The binder in this story covers a mostly helical patch on a DUF2218 domain-containing protein from Pseudomonas daroniae. The patch is rich in lysine, arginine and histidine, with an exposed leucine and a phenylalanine among them, so it offers both positive charge and greasy surface. Every structure and outcome here is a computed prediction, and none has been tested in the lab.

The target sequence: MTRLHGTVATTSASLYMTKLCKHFRHKITVEFDAREARAEFPYGLCLMYADEQALSFECQAQDDEAVAKMRAVVDDHLVRFASKEALQIDWRAGPQENA

The starting design, a 94-residue minibinder: MSKEKKAAKKILKKVLKELLKGNISALEAHEISKEAMEELSEAELLALIEEVEKAGNEELREIMKEAYEEAKENGESPSDAVNDFFMYVEALSQ

A model of the two together, with the target as the first chain:
Amino acid sequence: MTRLHGTVATTSASLYMTKLCKHFRHKITVEFDAREARAEFPYGLCLMYADEQALSFECQAQDDEAVAKMRAVVDDHLVRFASKEALQIDWRAGPQENA
Amino acid sequence: MSKEKKAAKKILKKVLKELLKGNISALEAHEISKEAMEELSEAELLALIEEVEKAGNEELREIMKEAYEEAKENGESPSDAVNDFFMYVEALSQ
């Protein structure tokens, strides 16, 4: 199981999350409200969280290729919905520390 | 309907057909149509969607209406609504 965590600073987090969900719900199972979402891709799961300062993503899939595909889809669609802000998601492997 | 609005309707109808077939992306659809659609008011764009909807898909009208309501609620431009509309329609082709 491969996990990625993404975050992007924006005061329009709920708006962009809603736009992403409205797009994806035509192809996959998506459940969402103003503050959180669950998108069930055929190859993984993407959880989204919106607050007043940021939009966050928790993606998980069977392998690196599946997670990379999900990340690419999310990156591409967010950029298109938020073109005026020049947003770029900061993706990191799951939040783990050795200490 | 003015010549500009008739031309915009023809462009939108063609672009939507190609988008639904999967022959172009939402980005390409927006780029092809943006100049024509930027000259139209919200009321004119909604009326144009109603004309295109007669061509076959009531769902397209609802999607466009939803995109405009979303833009109004969030202080976004008509261009943002049109971009969102194409993004939502792209999902139907896949």

At the start, the binder's fifth helix supplies most of the contacts, lying against target residues K19, K22, H23, H26, K27, H77, R80, F81 and K84. Its fourth helix and the following loop cover the target's L15 and reach K19, K22 and R25. Each variant below is made from the best design so far and compared with it. Mutations always refer to the binder.

## Variant 1: L27Y, H30W and E70L

Two mutations fall in the second helix: L27->Y, where the leucine only grazes the target's R80, and H30->W, where the histidine has no lasting target contact. The third, E70->L in the fourth helix, replaces a glutamate that rests against the target's L15 and K19 and forms salt bridges with K19 and K22.

This variant ranks higher, and all three mutations are carried forward. Both new aromatic rings pack against R80. The binder's L70 gives up the salt bridges but lies across the target's L15, T18, K19 and K22, and the binder's S77 gains a hydrogen bond to the target's K84. Aromatic rings suit arginine's flat guanidinium group, and leucine suits the hydrocarbon stems of lysines. Either could help, but this variant cannot divide the credit.

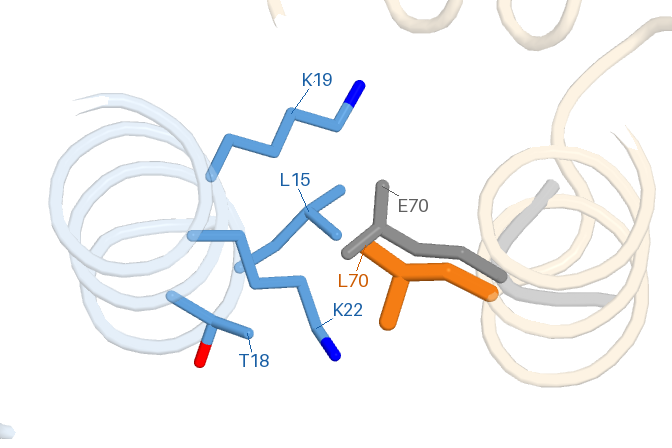
E70->L beside target residues L15, T18, K19 and K22, with the old side chain in gray, the new one in orange and the target's residues in blue. Dashes in these pictures mark polar contacts in a single prediction; the description keeps to bonds found in a majority of the models.

## Variant 2: E90Q

E90, in the binder's fifth helix, forms a salt bridge with the target's R80. E90->Q keeps roughly the same shape while removing the charge.

Predicted binding is much weaker. The glutamine merely brushes the target's H23, the binder's Y27 and W30 both lose R80, and the new hydrogen bond from S77 disappears. A plausible reading is that the carboxylate holds the arginine where the rings can reach it.

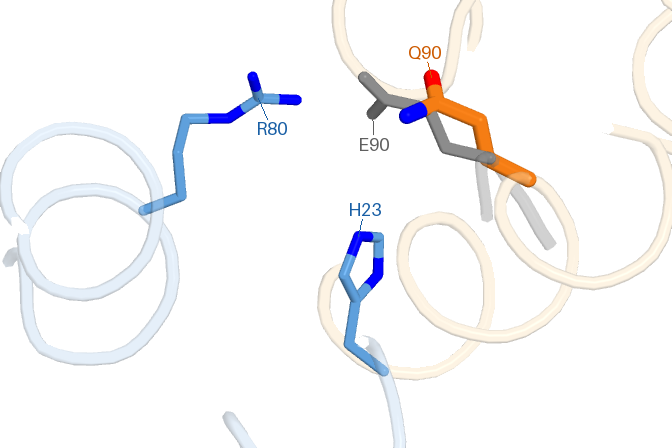
E90->Q with target residues H23 and R80.

## Variant 3: L70I

L70->I swaps in an isomer for the leucine that spans the target's L15, T18, K19 and K22.

The predicted effect is negative. Isoleucine keeps only the contact with K22. It branches closer to the backbone than leucine does, which probably stops it from spreading over the same surface. Equal size and greasiness do not guarantee an equal fit.

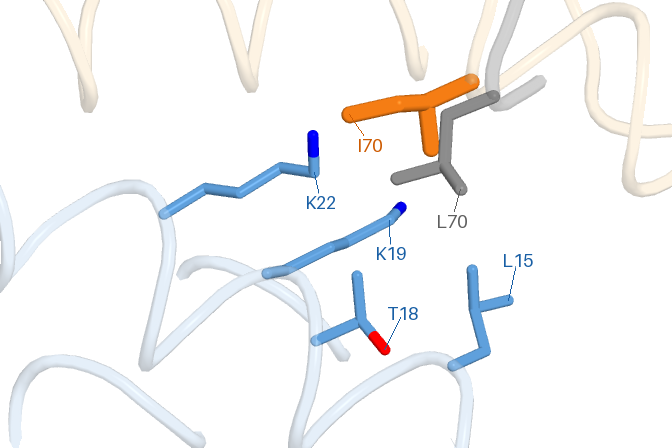
L70->I with target residues L15, T18, K19 and K22.

## Variant 4: Y88D

Y88 sits in the binder's fifth helix, nestled against the target's K19, K22, H23 and F81. Y88->D replaces this large ring with a short acid.

The variant ranks lower. Aspartate touches only the target's H26, and the binder's E66 and L70 both lose hold of K22. Despite the nearby lysines, it forms no salt bridge, and it seems to offer too little in return for the lost packing.

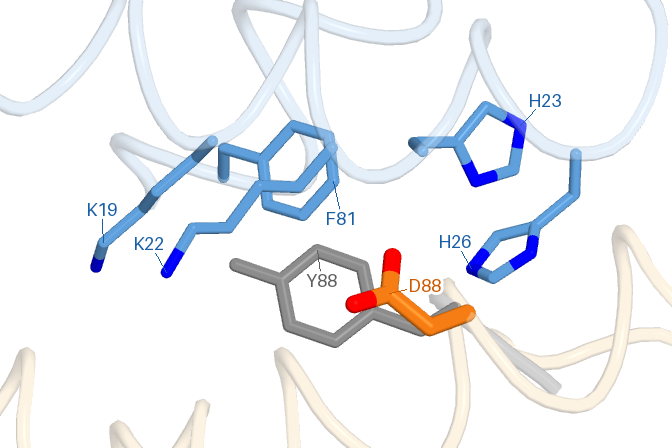
Y88->D with target residues K19, K22, H23, H26 and F81.

## Variant 5: M37R

M37->R changes a residue in the second helix that has no consistent contact with the target.

The mutation is predicted to be helpful, and it joins the best design so far. The arginine makes no consistent target contact either, so the contacts do not explain the gain.

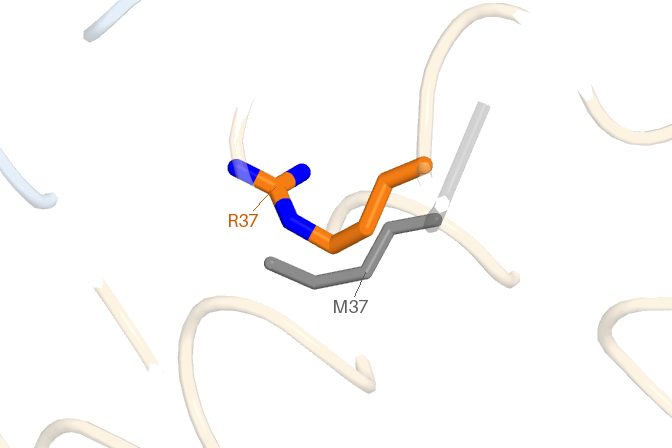
M37->R, with no target residue near enough to be drawn.

## Variant 6: E90Y

E90->Y puts an aromatic ring in place of the glutamate that pairs with the target's R80.

This is predicted to destabilize the complex substantially. The tyrosine finds no steady partner, while the binder's L70 loses the target's K22 and A91 loses the target's K27. Rings pack against R80 from the second helix, but position 90 appears to need the negative charge, which both glutamine and tyrosine lack.

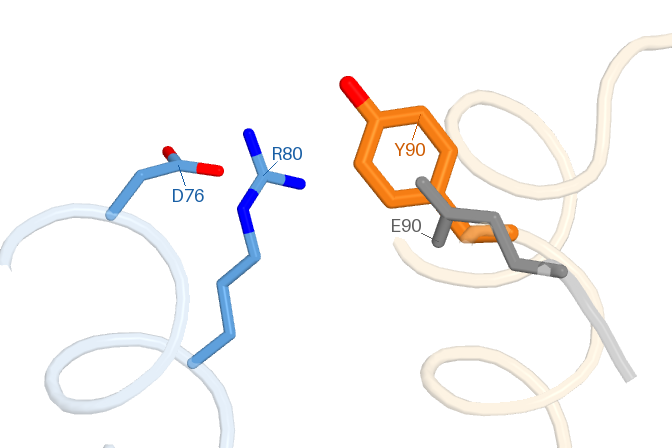
E90->Y with target residues D76 and R80.

## Variant 7: Y88E

Y88->E replaces the tyrosine lying against the target's K19, K22, H23 and F81 with an acid one carbon longer than aspartate.

The ranking is about unchanged, and the tyrosine stays. Glutamate leans on the target's H26 and hydrogen bonds to it, while the binder's E66 loses its contacts with K22 and R25. That hydrogen bond, which aspartate does not make, may offset the losses. The ring is therefore replaceable, although neither acid improves on it.

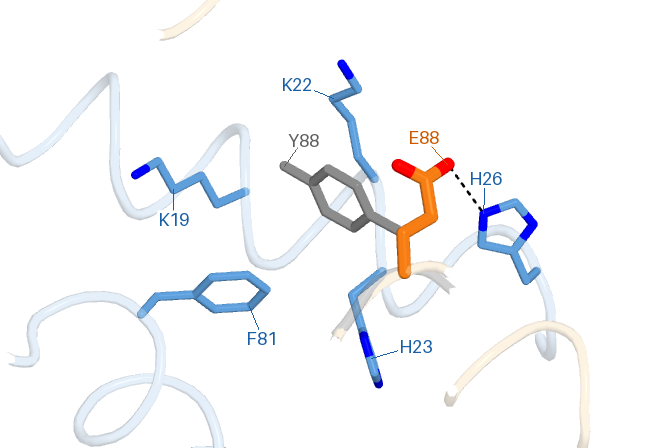
Y88->E with target residues K19, K22, H23, H26 and F81.

## Variant 8: W30F

The binder's W30 rests against the target's R80. W30->F keeps the position aromatic with a smaller ring.

The variant ranks far lower. Phenylalanine makes no lasting target contact, and the binder's Y27 loses R80 as well. Tryptophan's larger ring system probably provides the reach needed here, and the two aromatics may support each other around the arginine. This single change shows that W30 matters in the current design.

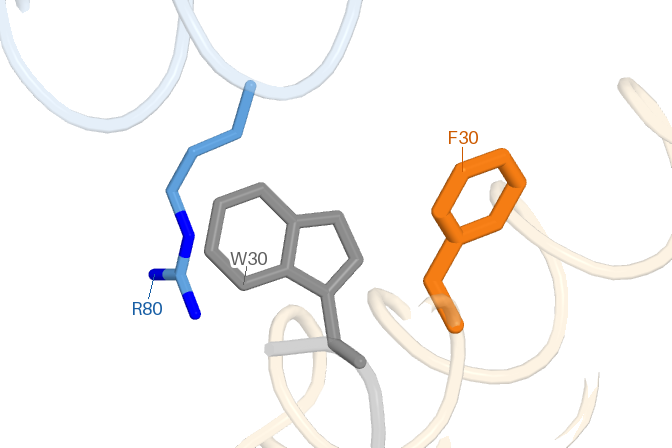
W30->F with target residue R80.

## Variant 9: A91E

A91, near the end of the binder's fifth helix, tucks against the target's H23, H26 and K27. A91->E introduces a longer, charged side chain.

The mutation is predicted to be very harmful. Glutamate touches H23 and K27, with a hydrogen bond to H23 and a backbone hydrogen bond to K27. However, the H26 contact goes, and the binder's L70 loses the target's K22. The likely trouble is bulk in a tight spot, which could shift the binder enough to outweigh the new bonds.

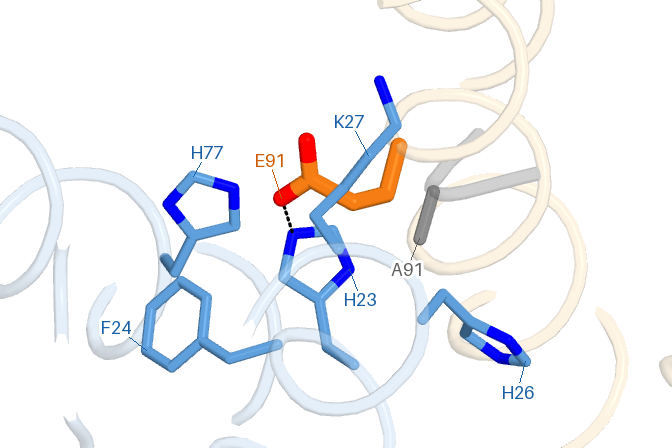
A91->E with target residues H23, F24, H26, K27 and H77.

## Variant 10: L70T, N74Y and A91Q

L70->T shortens the leucine covering the target's L15, T18, K19 and K22. N74->Y enlarges a fourth-helix residue that touches L15, and A91->Q lengthens the alanine beside H23, H26 and K27.

Together they make predicted binding much weaker. T70 hydrogen bonds to K22 but loses leucine's packing. Y74 lies against the target's S14, L15 and T18, hydrogen bonding to S14 and T18. Q91 hydrogen bonds to H23 and touches K27 but leaves H26, and the binder's E66 loses its salt bridge to K22. Earlier variants cast suspicion on the changes at 70 and 91, though no individual effect can be separated here.

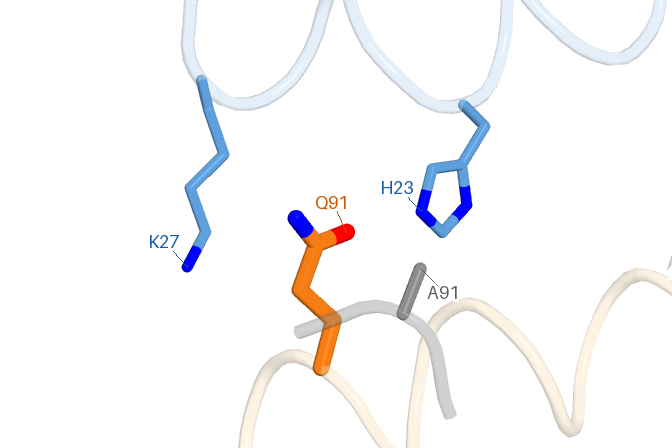
A91->Q with target residues H23 and K27, with the old binder laid onto the new pose.

## Variant 11: N83E, Y88R and A91I

These mutations all lie in the fifth helix. N83->E replaces a residue that hydrogen bonds to the backbone of the target's R80. Y88->R replaces the ring against K19, K22, H23 and F81, and A91->I enlarges the alanine against H23, H26 and K27.

The predicted effect is strongly negative. The binder has no reliable placement on the target, so new contacts cannot be read. Glutamate lacks asparagine's side-chain hydrogen bond donor, arginine brings positive charge toward lysines, and isoleucine may crowd its site. Any of these could contribute.

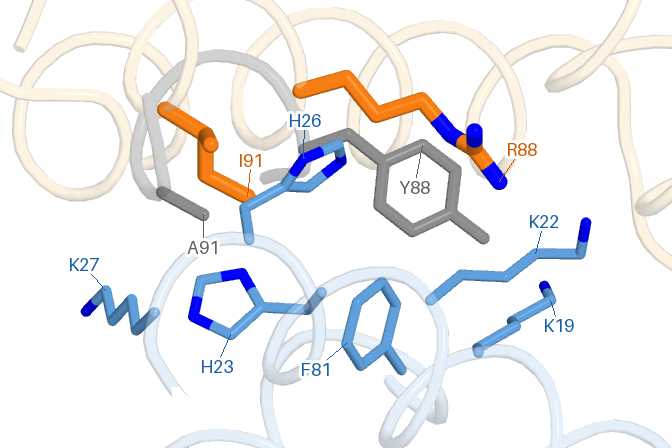
Y88->R and A91->I, laid onto the earlier design's pose, with target residues K19, K22, H23, H26, K27 and F81.

## Variant 12: E39F

E39->F exchanges an acid for an aromatic in the second helix, at a position with no persistent target contact.

The change is predicted to stabilize the complex and is carried forward. Phenylalanine also stays clear of the target. An effect on the binder's own fold is possible, but the interface contacts offer no explanation.

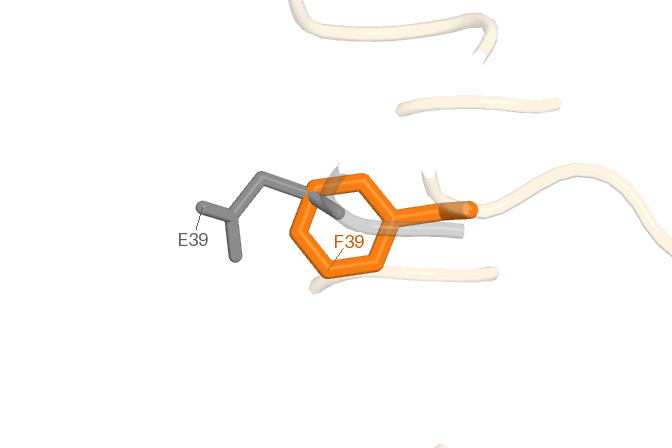
E39->F, with no target residue close enough to appear.

## Variant 13: A91G

A91->G removes the methyl group that sits against the target's H23, H26 and K27.

This is predicted to be harmless but brings no clear gain, so alanine stays. Glycine makes only faint contact with those residues. The binder's E90 now touches H23, while S77 loses its hydrogen bond to the target's K84. Since every variant with a larger residue at 91 ranks far lower, smallness seems to matter more than the methyl's own contacts.

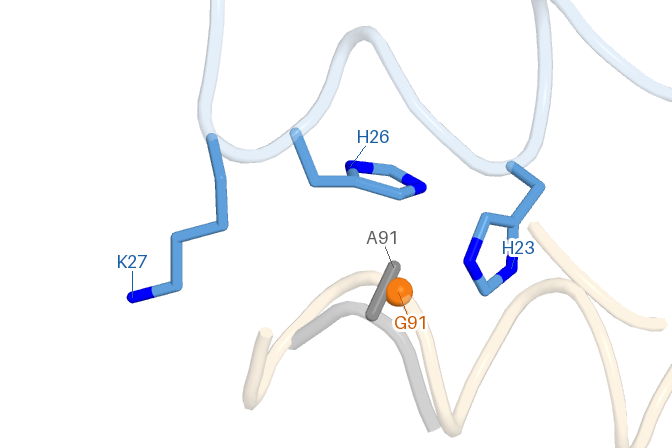
A91->G with target residues H23, H26 and K27.

## Variant 14: N74E, Y88F and E90R

N74->E adds an acid where the binder touches the target's L15. Y88->F removes the hydroxyl from the ring against K19, K22, H23 and F81, and E90->R reverses the charge of R80's salt bridge partner.

This variant ranks far lower, and the prediction cannot settle on a trustworthy pose. Placing an arginine opposite R80 is the natural suspect, given the other results at 90, but the effects of the three mutations cannot be told apart.

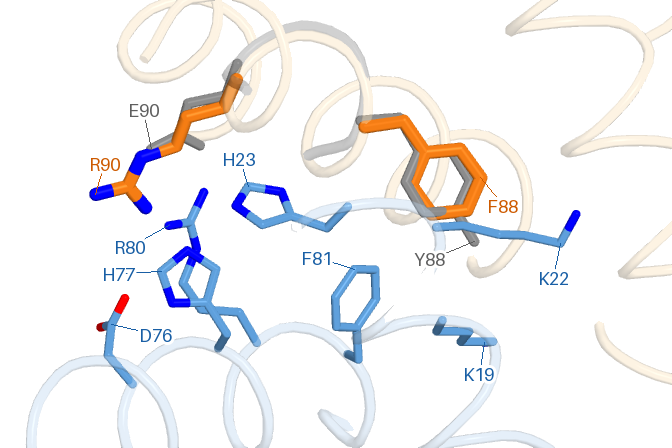
Y88->F and E90->R, laid onto the earlier design's pose, with target residues including K19, K22, H23, R80 and F81.

## Variant 15: N83Y

The binder's N83 hydrogen bonds to the backbone of the target's R80. N83->Y puts a much larger side chain there.

Predicted binding is far weaker. Tyrosine keeps a hydrogen bond to that backbone and also packs against R80, but the binder's Y27 and W30 both lose the arginine, and E66 no longer packs against the target's K22. The new ring probably competes for space that the other two already use well.

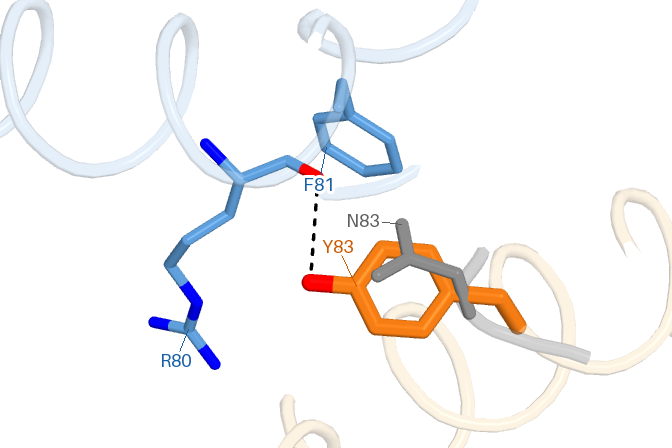
N83->Y with target residues R80 and F81.

## Variant 16: Q94E

Q94, the binder's C-terminal residue, rests against the target's K27 and hydrogen bonds to it. Q94->E gives its side chain a negative charge.

The predicted effect is neutral, and glutamine is kept. Glutamate still touches K27, but the hydrogen bond is gone and no salt bridge replaces it. A chain end may be too mobile and exposed to profit from the added charge.

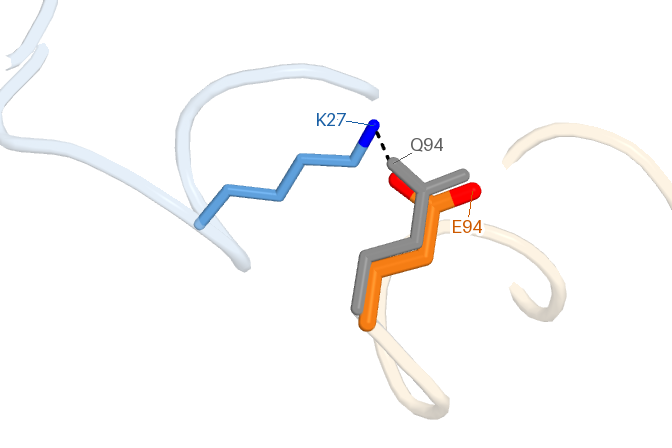
Q94->E with target residue K27.

## The best design and what the target wants

The best design overall is variant 12, which carries L27->Y, H30->W, M37->R, E39->F and E70->L. It ranks far higher than the starting design, and its interface is predicted with confidence.

Its sequence: MSKEKKAAKKILKKVLKELLKGNISAYEAWEISKEAREFLSEAELLALIEEVEKAGNEELREIMKEAYELAKENGESPSDAVNDFFMYVEALSQ

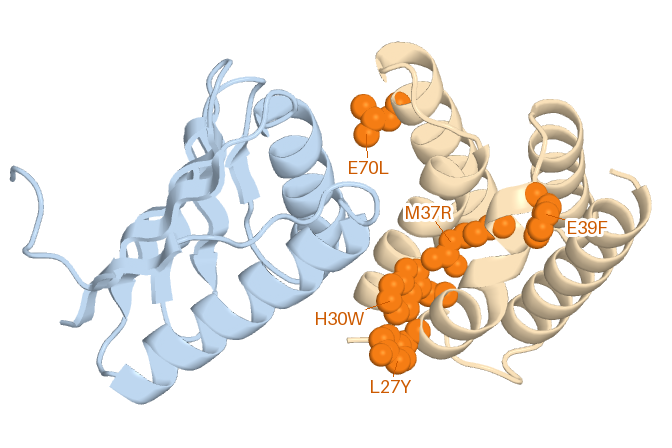
The whole final complex, with the target in pale blue, the binder in pale orange and the side chains that differ from the start as orange spheres.

Above all, the predictions favor surrounding the target's R80 with a particular set of binder residues: an acid at 90, tryptophan at 30 and a compact hydrogen bonding residue, asparagine, at 83. Y27 completes the group, although it is never tested alone. Avoid removing the charge at 90, shrinking the ring at 30 or adding a ring at 83.

Over the target's L15, T18, K19 and K22, the predictions favor leucine at binder position 70, ahead of isoleucine. Tyrosine at 88 covers the neighboring surface, with glutamate doing about as well and aspartate worse. Beside the target's H23, H26 and K27, position 91 is best kept as small as alanine or glycine. The binder's M87 lies against the target's H77, R80 and F81, and its acids E66, E76, D80 and D84 form salt bridges, but none of these is varied. R37 and F39 are favored for reasons the contacts do not reveal.

Although this surface is positively charged, none of the added acids improves the ranking. The predictions favor side chains that fit the available space and leave their neighbors' contacts intact.